Mutating a nanobody against 5-carboxymethyl-2-hydroxymuconate isomerase

The starting design is a 124-residue nanobody that sits across the strands and an adjoining loop of a bacterial 5-carboxymethyl-2-hydroxymuconate isomerase. All structures and outcomes here come from computation, not from experiment.

Target: MPHIVIEGPVSVEKFYQHFEVISRRQDDTIFKVKDVFINQEKDRVLLESIVVEDRILHVFYMVLTQQEMERVTVRLDPLTSPEKTAGVKRLIALIGHKLKSQHPDCRYSAHNLAGYLLP

Starting nanobody: QVQLQESGGGLVQAGGSLRLSCTVSGRTTGIVLDGWFRQAAGKGREFVAAMSWSSGSTYHTDSVKGRFTISKDSAKNTMYLQMNSLKPEDTAVYYCAHWPARNGGYDLENADNWGQGTQVTVSS

A model of the two together, with the target as the first chain:
């Protein structure tokens, strides 16, 4: 399961409040995240995500979970079950990077995306 | 049972605009796509655009990107294709299409459900 853990003073609510639409093309792959949702307790954010590669459109949710004041995980929603393609992994890595960039005192503490993470 | 009904086709001069509508009934729960294909005379049916119904996120084929916009009105269960800067090569029968919820990816070369089609003719 592709995932990223970010530790430090990090907030899914801040990510939600400052979210900017993603729409980019890299090589022949399209990445889009237009819509973002937060729950009532403000500790989970859902991102409806699109990756288009090889004429296949992957539509899936990524889930950002606030697991304590100093820990956020970025994971795929298992109920949408996307194929774990290079494009899907790149988009997860991009979300982790955006979250980390919003929270400069944080670090990647765990992941299984070594070839995909952005500094 | 998913049913699709197109409207809005017609004759328009090159450089003009036209908006197609598609009413879709019977959508199931989950992530579904709605979209448009077109078929010019003597050619195969080709993908034009698709939209995730829940989020409104869209994807357009390169030949129409920047000129055509897919959108929705959720209250009316209606999807639209706004076609601007029309060219004679856009002349075709336009079909609205639906992909029900599924695991894995959505094949943009073929949809599961189809409307009857509406003719768009772009004159010089």
């Amino acid at each position: 399961m592709p995932h990223i853990v970010i530790e430090g003073p990090v907030s899914v609510e801040k990510f939600y409040q400052h979210f900017e639409v993603i729409s980019r093309r890299q090589d022949d792959t399209i990445f889009k995240v237009k819509d973002v949702f937060i729950n009532q307790e403000k500790d989970r954010v859902l991102l409806e995500s699109i990756v288009v590669e090889d004429r296949i459109l992957h539509v899936f949710y990524m889930v950002l979970t606030q697991q304590e004041m100093e820990r956020v995980t970025v994971r795929l929603d298992p109920l949408t079950s996307p194929e774990k393609t290079a494009g899907v992994k790149r988009l997860i890595a991009l979300i982790g990077h955006k979250l980390k960039s919003q929270h400069p005192d944080c670090r990647y503490s765990a992941h299984n995306l070594a070839g995909y993470l952005l500094p | 049972q998913v049913q699709l009904q197109e409207s809005g086709g017609g004759l328009v001069q090159a450089g003009g605009s036209l908006r197609l509508s598609c009413t879709v009934s019977g959508r199931t729960t989950g992530i579904v796509l709605d979209g448009w294909f077109r078929q010019a005379a003597g050619k195969g049916r080709e993908f034009v655009a698709a939209m995730s119904w829940s989020s409104g996120s869209t994807y357009h084929t390169d030949s129409v990107k920047g000129r055509f916009t897919i959108s929705k009105d959720s209250a009316k269960n209606t999807m639209y294709l706004q076609m601007n800067s029309l060219k004679p090569e856009d002349t075709a029968v336009y079909y609205c299409a639906h992909w029900p919820a599924r695991n894995g990816g959505y094949d943009l070369e073929n949809a599961d459900n189809w409307g009857q089609g509406t003719q768009v003719t772009v004159s010089s």

Numbering is sequential along each chain, not by an antibody scheme. In CDR1, Ile31 rests against target Val59, Tyr61 and Thr80, and Leu33 against target Leu57. In CDR2, Ser52, Ser54 and Ser55 hydrogen-bond to target Glu48, while Tyr59 covers target Ile30 and Val52. CDR3 runs along target residues 55 to 59, with backbone hydrogen bonds from Tyr106 and Leu108 and a salt bridge from Glu109 to target Arg55. Framework Asp62 pairs with target Arg25.

Each variant is built on and compared with the incumbent, the best design so far.

1. On the matter of S55A+S57N, predicted binding is essentially unaffected. In CDR2, Ala55 loses the serine's hydrogen bond to target Glu48 and its contact with target Asp35. Asn57 keeps the contact with target Ile50 and adds hydrogen bonds to Glu48, including its backbone. The loss and gain may cancel, and the starting design remains the incumbent.

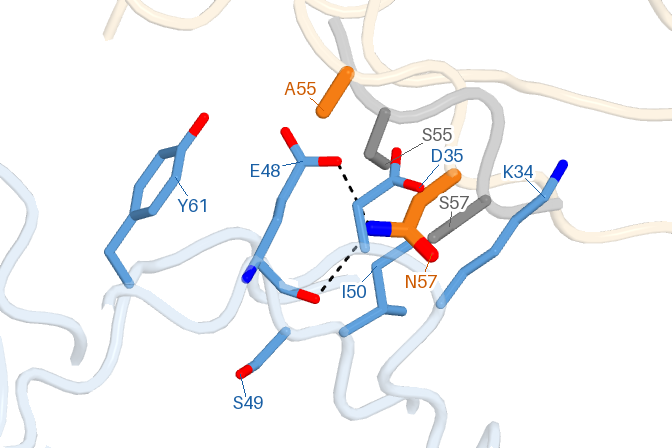
S55A+S57N near target Asp35, Glu48 and Ile50, with old side chains gray, new ones orange and target residues blue. Each close-up shows one of several predicted models, with close polar atoms joined by dashes; some don't hold up in repeat predictions, and the text doesn't count them.

2. Given G105R+D107N, the model would expect binding that is about unaltered. Gly105 in CDR3 only grazes the target, whereas Arg105 lies against target Ile56 and His58 and forms a salt bridge with target Glu83. Asn107 touches Ile56 as the aspartate did, and binder Gly104 gains a backbone hydrogen bond to target Val59. The cost of ordering a flexible arginine may offset these gains.

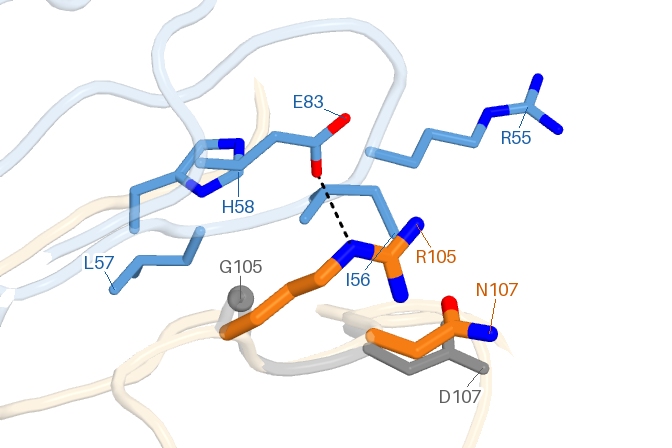
G105R+D107N beside target Ile56, His58 and Glu83.

3. Consider L108P+E109V, which worsens predicted binding greatly. The variant cannot be placed reliably, so only the old contacts are known. Leu108 lies against target Arg55 and Leu57 and bonds to the Arg55 backbone, while Glu109 pairs with that arginine's charge. Proline lacks a backbone NH and valine lacks a charge, so either could undermine this end of CDR3.

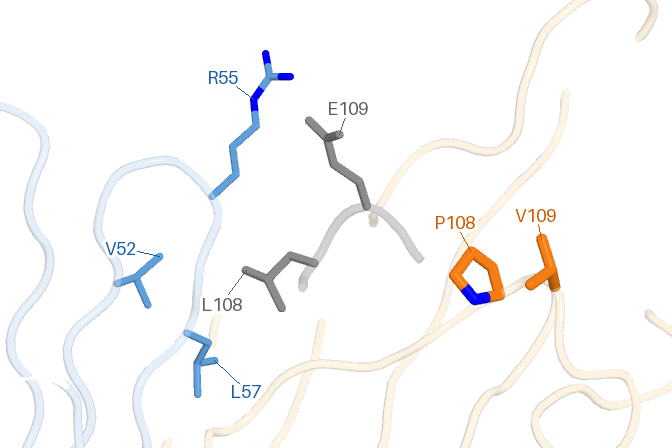
L108P+E109V laid onto the earlier design's pose, near target Val52, Arg55 and Leu57.

4. With S52V, predicted binding improves greatly. Ser52 in CDR2 hydrogen-bonds to target Glu48, whereas valine settles against target Val59. Nearby, binder Ser57 takes up a hydrogen bond to Glu48, Ser54 loses its own, Ser55 fits less closely against it, and Ile31 leaves target Tyr61. The likely explanation is that a nonpolar side chain suits the patch around target Ile50 and Val59, while other serines can satisfy the glutamate. This variant becomes the incumbent.

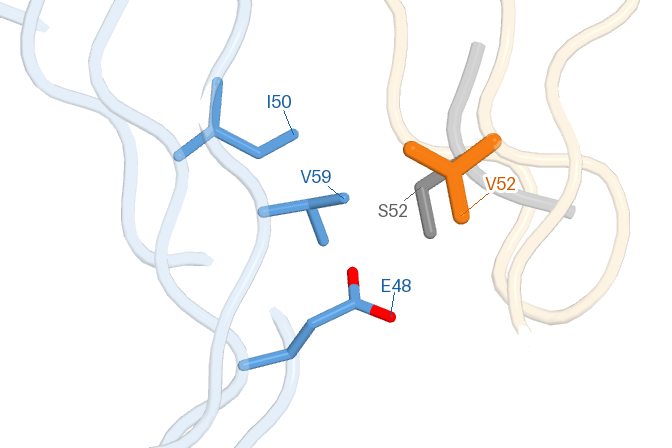
S52V among target Glu48, Ile50 and Val59.

5. Given N103T, the model would expect much the same binding. Asn103 in CDR3 has no lasting contact with the target, and threonine only brushes target Ser81. The position seems too peripheral for this swap to matter.

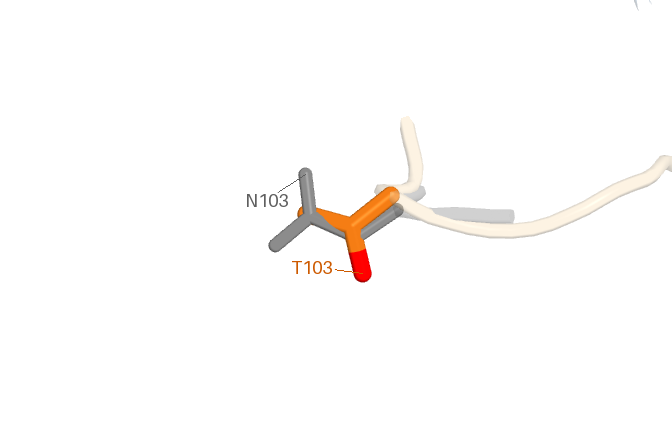
N103T, with no target residue close enough to be drawn.

6. Consider Y59S+Y106N, which weakens predicted binding sharply and leaves no trustworthy pose. In the incumbent, Tyr59 covers target Ile30 and Val52, and Tyr106 covers target Leu57 and Val59. Small polar side chains probably leave these hydrophobic surfaces exposed, though this pair cannot show which ring matters more.

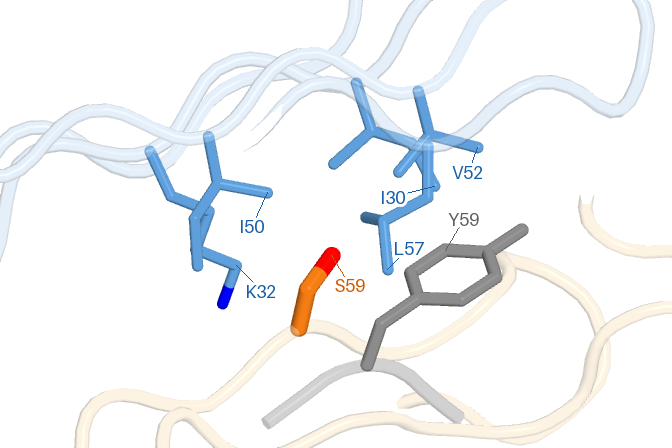
Y59S near target Ile30, Val52 and Leu57.

7. On the matter of D34M+G105R, predicted binding hardly moves. Position 34 in CDR1 makes no sustained target contact as either residue, and Arg105 again reaches target Ile56, His58 and Glu83. Elsewhere contacts are reshuffled. Binder Val52 shifts from target Val59 to Ile50, Ile31 also leaves Val59, Ser54 replaces Ser57 at target Glu48, and the Ser55 backbone bonds to target Lys34. The incumbent stays.

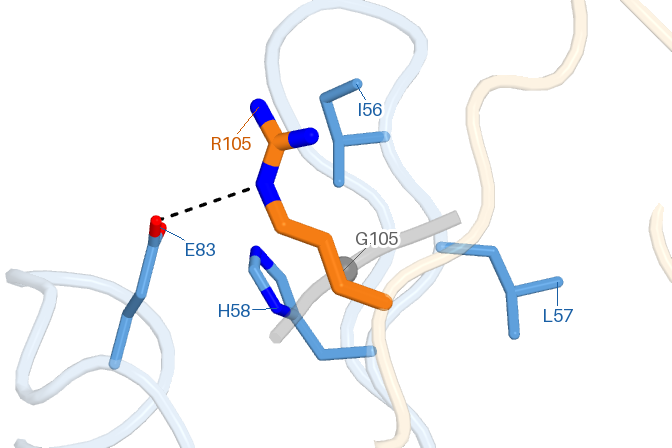
G105R beside target Ile56, His58 and Glu83.

8. Given T58V+E109T, the model would expect binding that is largely unaltered. Val58 loses the backbone hydrogen bond that Thr58 makes to target Lys32. Thr109 still leans on target Arg55 but cannot form a salt bridge. Neither polar interaction appears essential, perhaps because water competes for both.

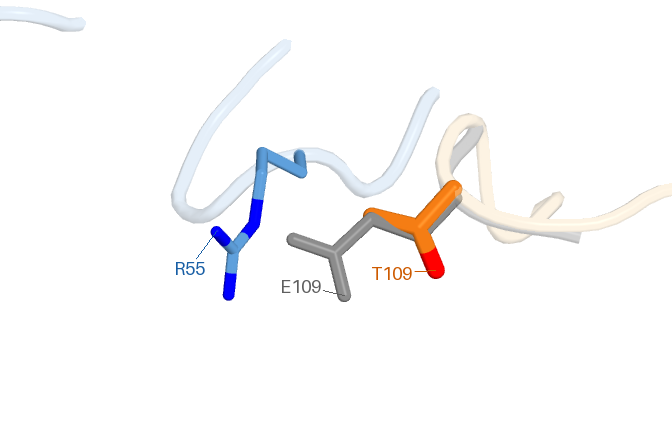
E109T next to target Arg55.

9. Consider S54R+E109D, which improves predicted binding. Ser54 only skims target Glu48, but the longer Arg54 reaches target Tyr61 and hydrogen-bonds to it. Asp109 keeps both the close contact and the salt bridge with target Arg55. The new hydrogen bond is a plausible cause, but so is a better fit of the shorter acid, and neither mutation is tested alone. Both join S52V in the new incumbent.

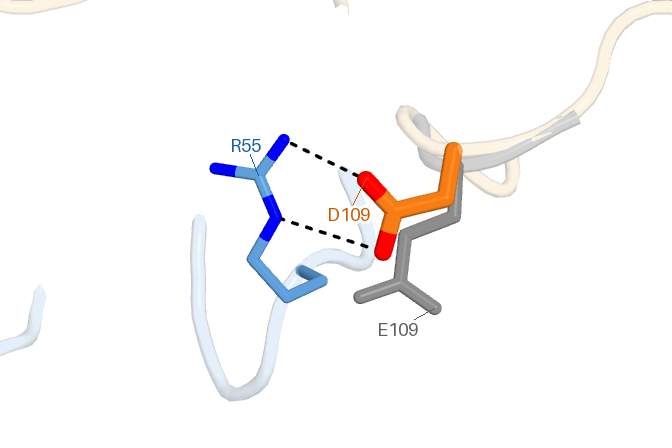
E109D next to target Arg55.

10. With R54Y+G105T, predicted binding suffers. Tyr54 loses the arginine's bond to target Tyr61 and finds no stable replacement. Thr105, unlike glycine, hydrogen-bonds to target His58 and the Glu83 backbone. Binder Asn103 and Gly104 gain backbone bonds to target Ser81 and Val59, but Tyr106 lifts off target Leu57. Losing Arg54 may be the cost, although the CDR3 rearrangement could also be responsible.

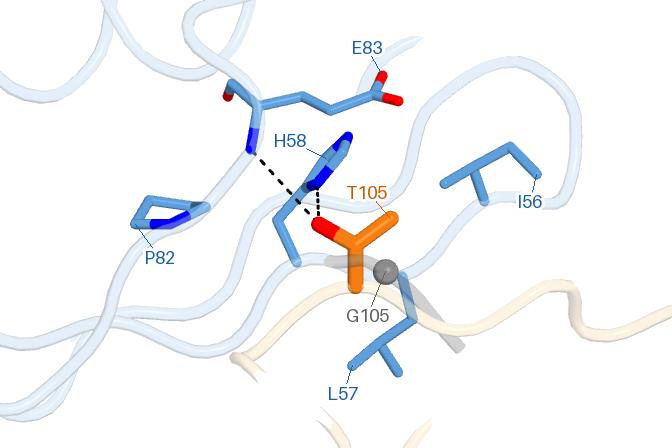
G105T near target Leu57, His58 and Glu83.

11. Given S57T, the model would expect no real change in binding. Threonine preserves the serine's hydrogen bond to target Glu48 and, with its extra methyl group, also meets target Lys32 and Ile50. There is apparently room for the methyl but little reward, so Ser57 stays.

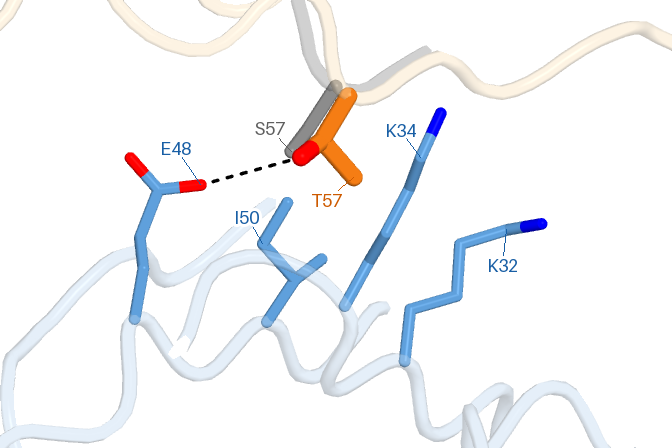
S57T among target Lys32, Glu48 and Ile50.

12. Consider S57T+Y106F, which tends to leave predicted binding alone. Thr57 repeats the contacts just described. Like tyrosine, Phe106 covers target Leu57 and Val59 and keeps the backbone bond to Leu57, suggesting that the tyrosine hydroxyl contributes little.

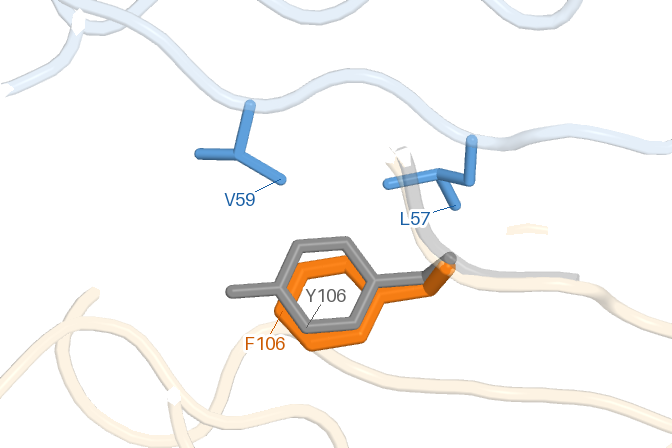
Y106F against target Leu57 and Val59.

13. On the matter of T58A+G105R, predicted binding is again about the same. Ala58 gives up the backbone bond to target Lys32, which binder Tyr59 now touches. Arg105 meets target Ile56 and pairs with target Glu83, and binder Gly104 bonds to the backbone of target Val59. That salt bridge has now appeared alongside several different mutations without a net gain.

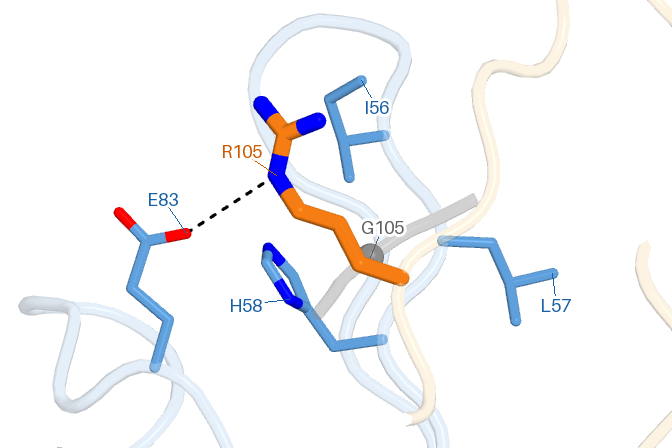
G105R near target Ile56 and Glu83.

14. Given S55T+Y106V, the model would expect binding that is diminished. Thr55 keeps the hydrogen bond to target Glu48 and presses closer to it. Val106 retains its backbone bond and side-chain contact with target Leu57, which binder Tyr59 now also touches, but no longer reaches target Val59. Either new side chain, both being beta-branched, could strain its loop, and the contacts do not settle the cause.

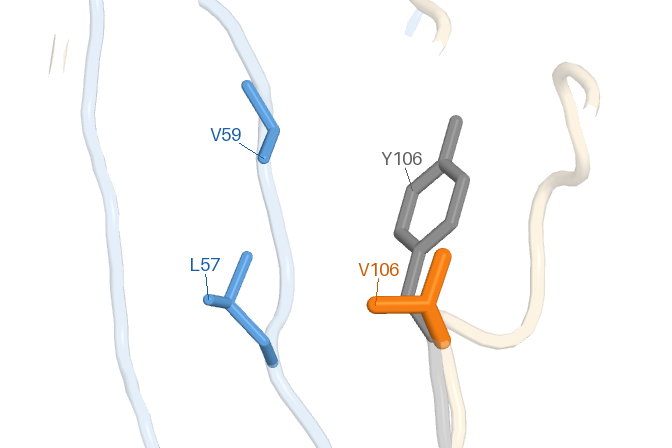
Y106V near target Leu57 and Val59.

15. Consider Y106A, which leaves predicted binding roughly where it is. Alanine loses the ring's contacts with target Leu57 and Val59 but keeps the backbone bond to Leu57. Other binder residues may compensate, as Tyr59 reaches Leu57, Ile31 regains target Tyr61, and Asn103 bonds to the backbone of target Glu83. The ring therefore looks dispensable, so its loss alone hardly explains variant 14. This also casts suspicion on Y59S in variant 6, although asparagine at 106 may carry its own penalty.

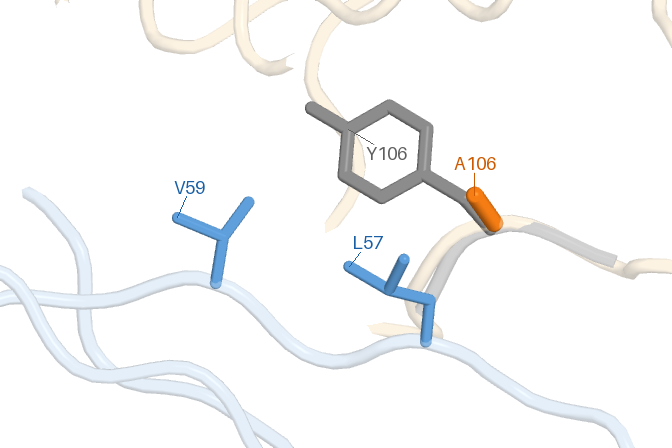
Y106A near target Leu57 and Val59.

16. With Y106W+D109G, predicted binding suffers badly. Trp106 makes the same contacts as tyrosine with target Leu57 and Val59, while Gly109 loses the salt bridge and nearly all contact with target Arg55. Since uncharged threonine is tolerated at 109 in variant 8, lost side-chain contact or a looser backbone seems a likelier cause than lost charge alone. The bulk of tryptophan may also contribute.

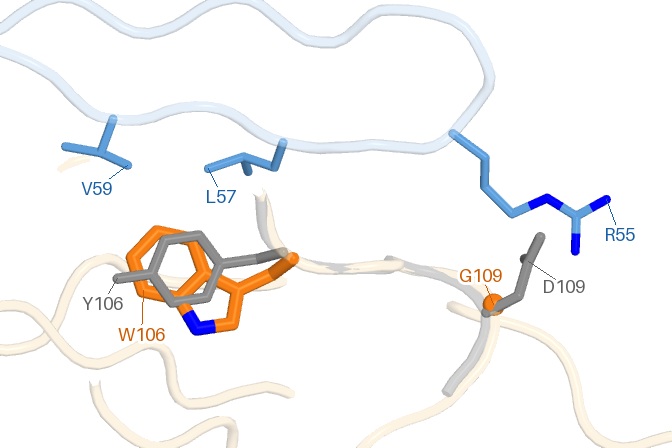
Y106W+D109G near target Arg55, Leu57 and Val59.

The best design overall is variant 9, carrying S52V+S54R+E109D. It has a confidently modelled interface and is predicted to bind far better than the start.

Final nanobody: QVQLQESGGGLVQAGGSLRLSCTVSGRTTGIVLDGWFRQAAGKGREFVAAMVWRSGSTYHTDSVKGRFTISKDSAKNTMYLQMNSLKPEDTAVYYCAHWPARNGGYDLDNADNWGQGTQVTVSS

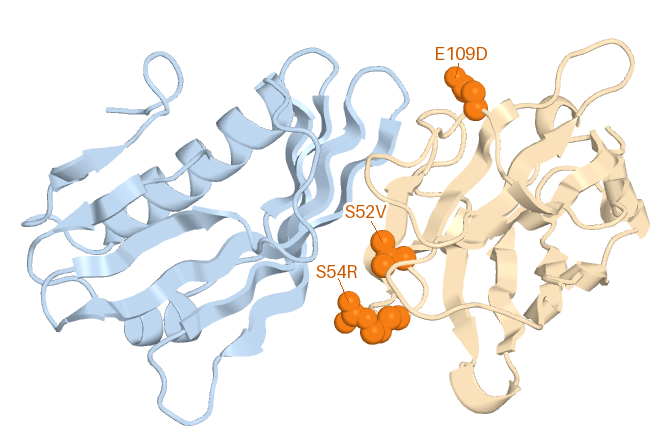
The whole final complex, with the target pale blue, the binder pale orange and side chains that differ from the start as orange spheres.

The predictions favor a binder that covers this target's hydrophobic strand residues. The clearest preference is for valine over serine at binder position 52, near target Ile50 and Val59. Keep the binder's Ile31, Leu33, Tyr59 and Leu108 on the same face, though none is tested alone, and keep the CDR3 backbone bonds to target Arg55 and Leu57. Position 106 accepts tyrosine, phenylalanine or alanine, so its backbone seems to matter more than its ring.

Around that core, the predictions favor small hydrogen-bond donors at binder positions 55 and 57 for target Glu48. They also favor Arg54 reaching target Tyr61, together with Asp109 against target Arg55. Binder Asp62 pairs with target Arg25 in both the starting and final designs, but its contribution is untested.

The mutations to avoid are known only as pairs. L108P+E109V, Y59S+Y106N and Y106W+D109G carry large predicted losses, and R54Y+G105T and S55T+Y106V more moderate ones. Extra contacts at the rim, such as the salt bridge from binder Arg105 to target Glu83, bring no clear predicted benefit.